Engineer: The target is a DUF2790 domain-containing protein from Gammaproteobacteria, and the binder is a 121-residue nanobody.

Target sequence: MSLRYLPGLSLLLAATAQAATPVPVYHYGMPVDVARVLQLSEPASDTCEVVLASMVYVDSAGRQHSLQYLKLARVCTDRG

Starting binder sequence: DVQLVESGGGLVQPGGSLRLSCAASGFISYNYVQGWFRQAPGKEREFIGAIAWSGGFTYYEVSEKGRFTISRDNSKNTLYLQMNSLRPEDTAVYYCAANEVGSLRLLYDYWGQGTLVTVSS

A model of the two together, with the target as the first chain:
Amino acid sequence: MSLRYLPGLSLLLAATAQAATPVPVYHYGMPVDVARVLQLSEPASDTCEVVLASMVYVDSAGRQHSLQYLKLARVCTDRG
Amino acid sequence: DVQLVESGGGLVQPGGSLRLSCAASGFISYNYVQGWFRQAPGKEREFIGAIAWSGGFTYYEVSEKGRFTISRDNSKNTLYLQMNSLRPEDTAVYYCAANEVGSLRLLYDYWGQGTLVTVSS
Repeated sequence: MSLRYLPGLSLLLAATAQAATPVPVYHYGMPVDVARVLQLSEPASDTCEVVLASMVYVDSAGRQHSLQYLKLARVCTDRG
Repeated sequence: DVQLVESGGGLVQPGGSLRLSCAASGFISYNYVQGWFRQAPGKEREFIGAIAWSGGFTYYEVSEKGRFTISRDNSKNTLYLQMNSLRPEDTAVYYCAANEVGSLRLLYDYWGQGTLVTVSS
């Protein structure tokens, strides 16, 4: 009795790109301990609208965090 | 220093209306966003909505849209909250607040003392 082997099946290992842990988006009531803001950034916008901005900050324990939050685009407030 | 003073709270029957005022004093930059919050007894403080200093843009928490209107009178440096179709669950202390970052919901550095609204028959 002979066992027949199937032809070689090449198993392509698809490297699944593990998505980076997303920066959390602020929701109302979230405890946020901001001792010092390191960086504020926002998408450019030519219209007055709500944009999703980002903040890098240090908490009172000295740990660095990133947080996304809603703000008014600078065009809403730049004119005096 | 920026100071915020709320007024216009009081007792109102269900289905009624109230307009709250928030008078601001001190230097205010064009980057100001002002907001309305409320805190009912035993509950966490709740965001209602926000407005750009210029008065040209408002943002509302979805659950309050349609009953509450935020506006400004820039000549008086006064923020308003018009509340219609009031319900007993709208009973709370109402606060105005401001920040210079432009943030809608967080980073508010200036707060008023609050004005009490009671909705009761």

What does the site look like?

Analyst: It combines target strand residues, including V50, M55 and Y69 through L72, with loop residues such as Y26 and R79 and the helical T77. All structures and binding effects here are computed rather than measured, and may be mistaken.

Engineer: The first candidate is L104W, in CDR3. Binder L104 rests against target V50, L70, K71 and L72, and shares a backbone hydrogen bond with L70. What is the impact on binding strength?

Analyst: Predicted strength decreases sharply from the start. No reliable pose emerges, perhaps because tryptophan is too bulky for the space leucine fills.

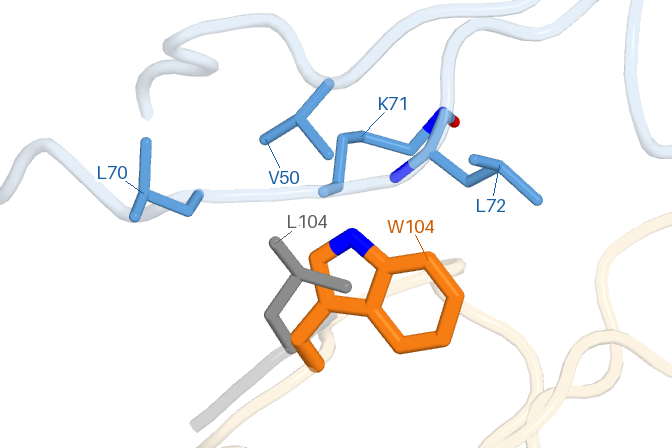
L104W, with the old side chain in gray, the new one in orange, and target V50, L70, K71 and L72 in blue. Only one of the repeated predictions is pictured each time, with dashes for its possible hydrogen bonds; a bond that most other predictions lack is treated as absent in the text.

Engineer: Binder L106, also in CDR3, touches target Y26 and Y69. Would L106I outcompete the starting design?

Analyst: Yes, the prediction is that it would. Isoleucine touches the same tyrosines, and binder E46 gains contact with target Y28. The different branching may fit the rings better. L106I is carried forward.

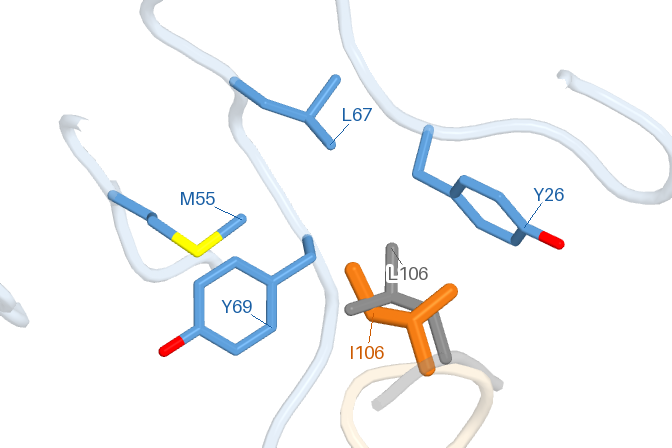
L106I beside target Y26, M55, L67 and Y69.

Engineer: With I106 in place, binder L104 still contacts target V50 and L70 through L72. What's the binding outcome of L104W on this background?

Analyst: A large predicted reduction, again with no dependable pose. The change nearby apparently makes no room for the ring.

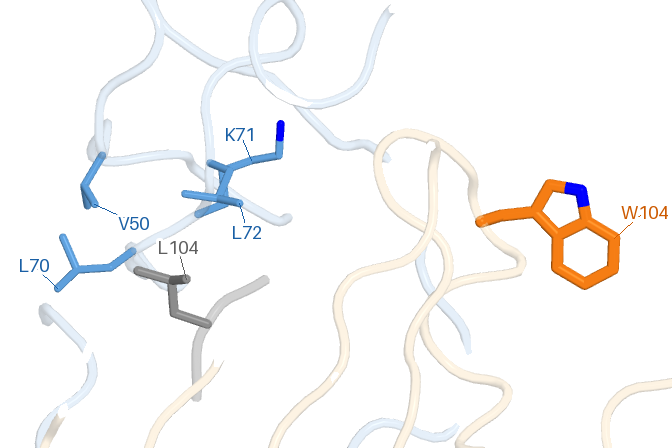
L104W laid onto the earlier pose, with target V50, L70, K71 and L72.

Engineer: Binder V101 in CDR3 lies against target L40 and Y69. Does V101E bind more tightly than the best design so far?

Analyst: No, predicted binding is essentially unchanged. Glutamate keeps both contacts, hydrogen-bonds to target Y69, and forms a salt bridge and a backbone hydrogen bond with K71. Repulsion from nearby target E42 and the cost of shedding water may cancel those gains. Valine stays.

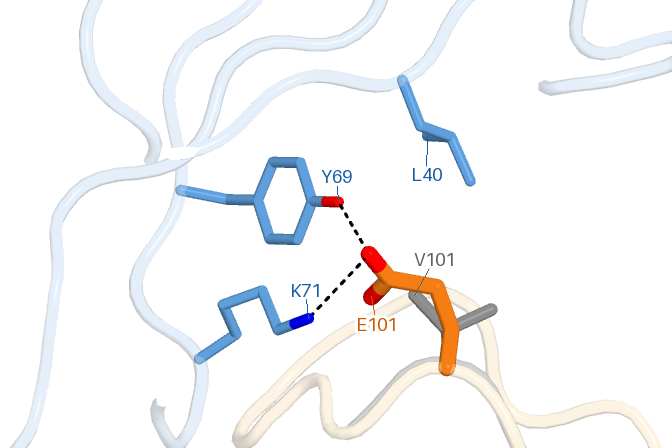
V101E with target L40, Y69 and K71.

Engineer: L104D puts an acid where the binder's leucine meets target V50 and L70 through L72. In what direction, if any, would binding move?

Analyst: Steeply downward in the prediction, with no trustworthy pose. Burying a charge among mostly nonpolar side chains is probably costly, even with target K71 nearby.

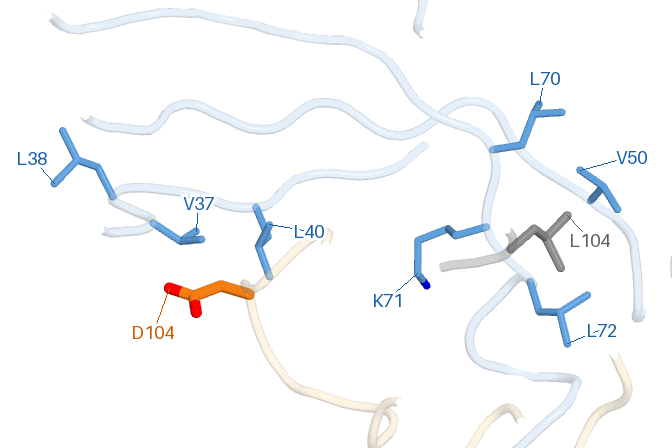
L104D laid onto the earlier pose, among target residues including V50, L70, K71 and L72.

Engineer: Binder G102 in CDR3 hydrogen-bonds to target L72, backbone to backbone. What would you anticipate from G102I?

Analyst: A large predicted decline, and the binder cannot be placed with confidence. Glycine likely lets the backbones approach more closely than a bulky residue comfortably allows.

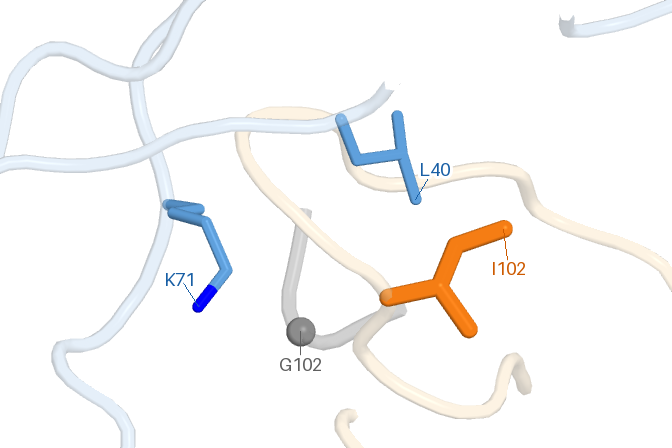
G102I laid onto the earlier pose, near target L40 and K71.

Engineer: The next candidate pairs N31R in CDR1 with G55I in CDR2. Binder N31 hydrogen-bonds to target T77, while G55 has no consistent contact. What is the impact on binding strength?

Analyst: Computed strength increases, and both substitutions are kept. R31 only grazes target T77, I55 settles against target C48 and C76, and binder F57 loses contact with target V50. The added nonpolar contact may help, but this pair cannot show which substitution is responsible.

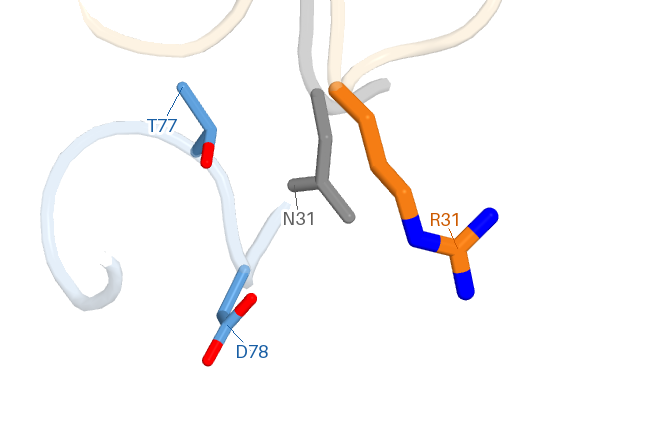
N31R with target T77 and D78.

Engineer: Would R31S, replacing the arginine that grazes target T77, outcompete the best design so far?

Analyst: No, it is predicted to lose by a wide margin. Serine also just brushes T77, so the contacts don't explain the difference. R31 stays.

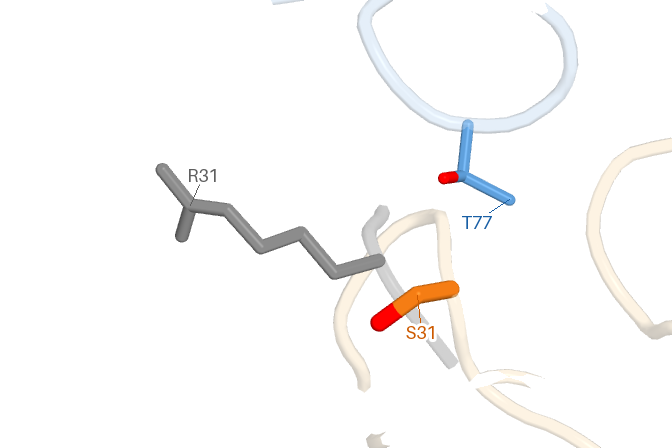
R31S beside target T77.

Engineer: Binder V33 in CDR1 sits against target L72. What's the binding outcome of V33L?

Analyst: A large computed reduction. Leucine still touches L72, but binder S54 loses its hydrogen bond to the target's C76 backbone, and binder I55 loses target C48. The longer side chain may nudge CDR2 away.

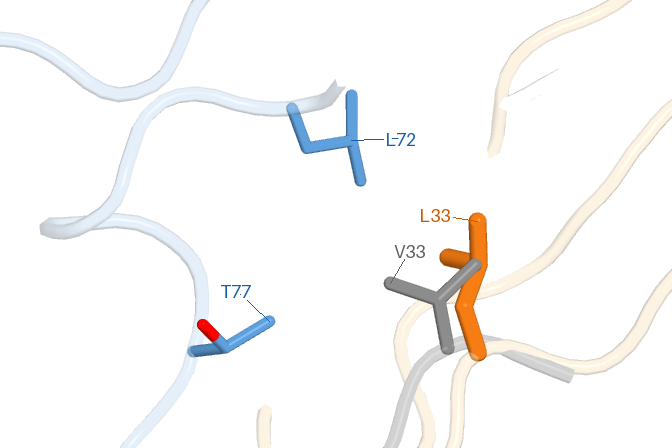
V33L with target L72 and T77.

Engineer: Binder Y30 in CDR1 lies along target T77 through G80, and R105 in CDR3 leans on target Y26. Does Y30P with R105G bind more tightly than the best design so far?

Analyst: No, modelled binding is much weaker. P30 hardly reaches target T77, and G105 only skims Y26 and L70. Binder V101 also loses target Y69, although binder R31, F57 and I106 gain contacts with target T77, V50 and V32, respectively. Removing two large side chains probably costs more than that recovers, but their shares can't be separated.

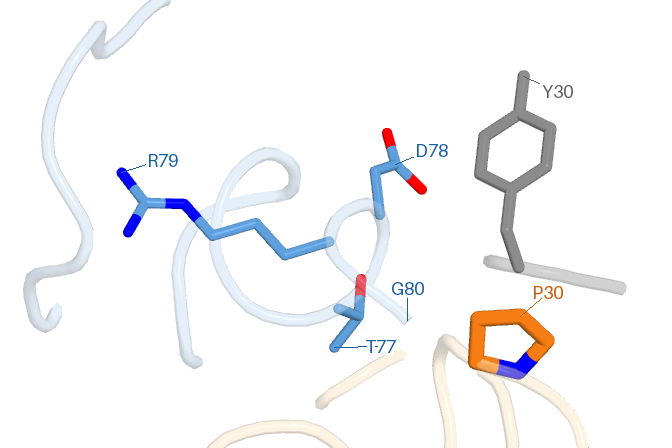
Y30P with target T77, D78, R79 and G80.

Engineer: Back at binder G102 and its backbone bond to target L72, which way, if any, would G102M move binding?

Analyst: Far downward, as modelled. The bond survives and methionine touches target L72 and T77, but the pose shifts. Binder Y30 loses target R79, I55 loses C48, and S54 loses its bond to C76. Making room for the side chain seems to displace the other loops.

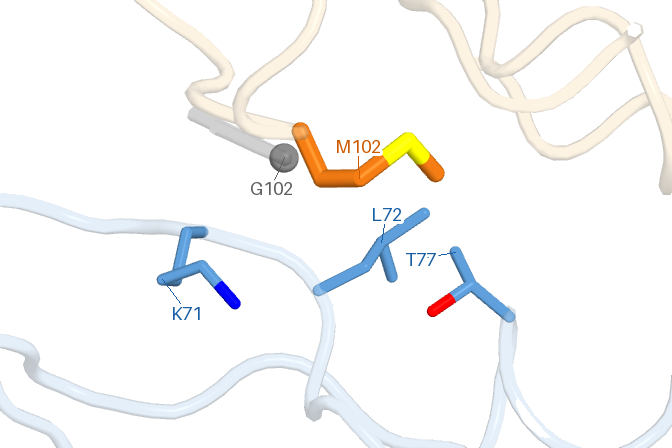
G102M with target K71, L72 and T77.

Engineer: Binder Y59 in CDR2 contacts target V50. What would you anticipate from Y59I?

Analyst: A steep predicted decline, with no reliable pose to inspect. Isoleucine may lack the reach and flat face that tyrosine offers V50.

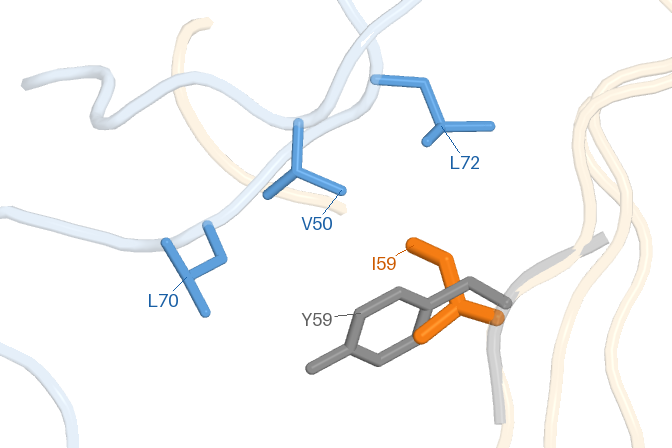
Y59I laid onto the earlier pose, with target V50, L70 and L72.

Engineer: Binder F57 in CDR2 touches target C48 and L72. Binder V101 touches target L40 and Y69, with a backbone hydrogen bond to K71. How does F57Y with V101N affect binding strength?

Analyst: Predicted strength decreases. Y57 keeps both contacts, while N101 retains only a glancing touch on K71. Lost packing at 101 is a plausible cause, though the new hydroxyl at 57 could contribute. Neither is kept.

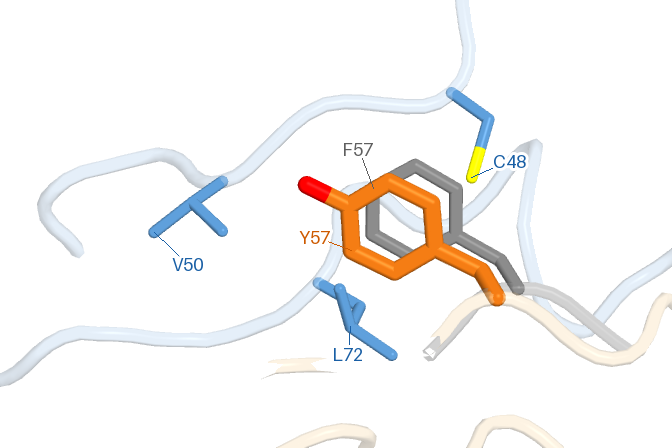
F57Y with target C48, V50 and L72.

Engineer: Binder Q34 in CDR1 makes no lasting contact with the target. Would Q34M outcompete the best design so far?

Analyst: Yes, it is expected to, and it is carried forward. Methionine has no lasting contact either, but binder A52 now meets target C76. The benefit may be indirect, through packing within the nanobody that positions its loops.

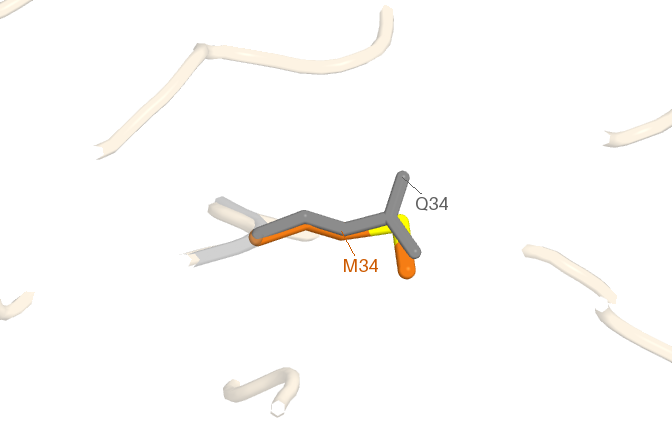
Q34M, with no target residue close enough to be drawn.

Engineer: Binder V101 rests on target L40 and Y69, and G102 bonds to the backbone of target L72. What's the binding outcome of V101G with G102Q?

Analyst: A large predicted reduction. G101 scarcely reaches target K71, while Q102 keeps the backbone bond and presses against L72. Binder Y30, V33 and A52 lose target D78, L72 and C76, respectively, though F57 gains V50 and Y59 gains L70. Lost packing at 101, crowding at 102, or both could be responsible.

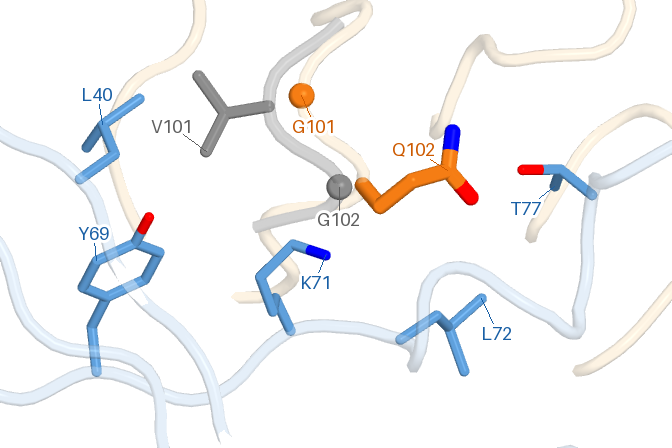
V101G and G102Q with target L40, Y69, K71, L72 and T77.

Engineer: Binder I55 lies against target C48 and C76. In what direction, if any, would I55N move binding?

Analyst: Predicted binding stays about where it is, although asparagine only brushes those cysteines. That suggests this packing matters little, and cautions against crediting it for the earlier paired gain. I55 remains.

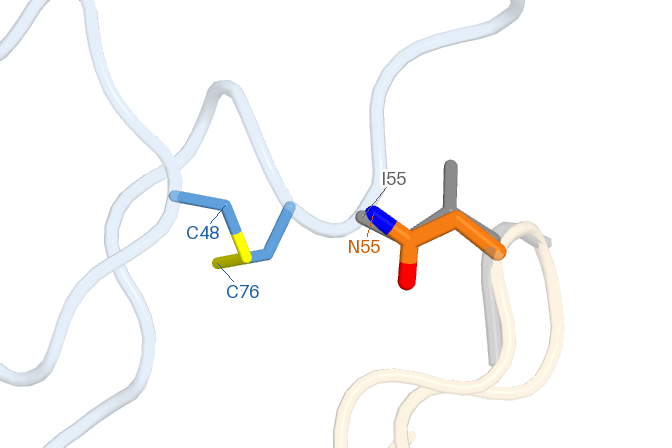
I55N with target C48 and C76.

Engineer: L104V shortens the binder side chain that meets target V50 and L70 through L72. What would you anticipate?

Analyst: A decline in computed binding. Valine keeps the backbone bond to L70 and touches L70 through L72, but misses V50. Leucine's extra reach probably matters.

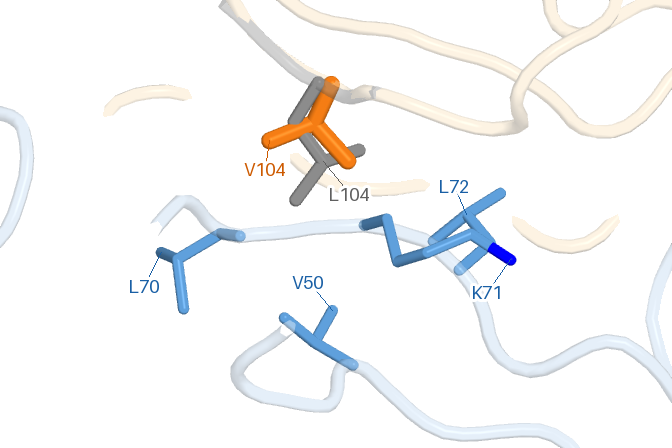
L104V with target V50, L70, K71 and L72.

Engineer: Binder G102 and L104 make backbone bonds to target L72 and L70, and the leucine also touches V50, K71 and L72. Does G102M with L104W bind more tightly than the best design so far?

Analyst: No, predicted binding is far weaker, with no convincing pose. Each substitution fares poorly alone, and combining them apparently relieves neither problem.

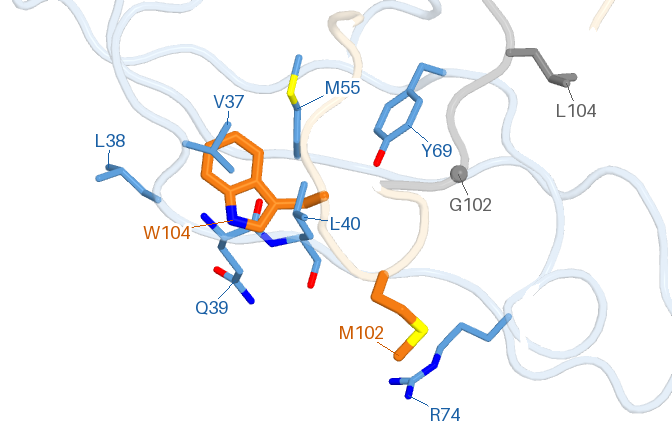
G102M and L104W laid onto the earlier pose, with target residues including L40, M55, Y69 and R74.

Engineer: Which design is best overall?

Analyst: The one carrying N31R, Q34M, G55I and L106I. It is predicted to bind far better than the start, and its interface is modelled with confidence.

Final binder sequence: DVQLVESGGGLVQPGGSLRLSCAASGFISYRYVMGWFRQAPGKEREFIGAIAWSIGFTYYEVSEKGRFTISRDNSKNTLYLQMNSLRPEDTAVYYCAANEVGSLRILYDYWGQGTLVTVSS

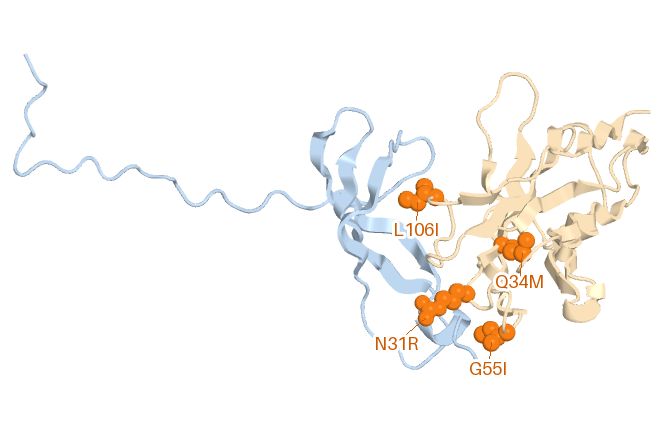
The whole final complex, with the target pale blue, the binder pale orange and the side chains that differ from the start as orange spheres.

Engineer: What does this target want from a binder?

Analyst: The predictions favor a CDR3 that pairs its backbone with target L70 and L72, with glycine at binder position 102 and leucine at 104. Isoleucine is preferred to leucine at 106, against target Y26 and Y69. Position 101 accepts valine or glutamate, both of which reach target L40 and Y69.

Around that core, they favor a compact valine at binder position 33 against target L72, and tyrosine at 59 against target V50. Arginine at 31 and methionine at 34 are favored for reasons direct contacts don't reveal, while 55 tolerates isoleucine or asparagine.

They argue against bulk at 102, a larger, shorter or acidic side chain at 104, leucine at 33, serine at 31 and isoleucine at 59. They also disfavor removing the side chains of binder Y30 and R105 together, and pairing F57Y with V101N.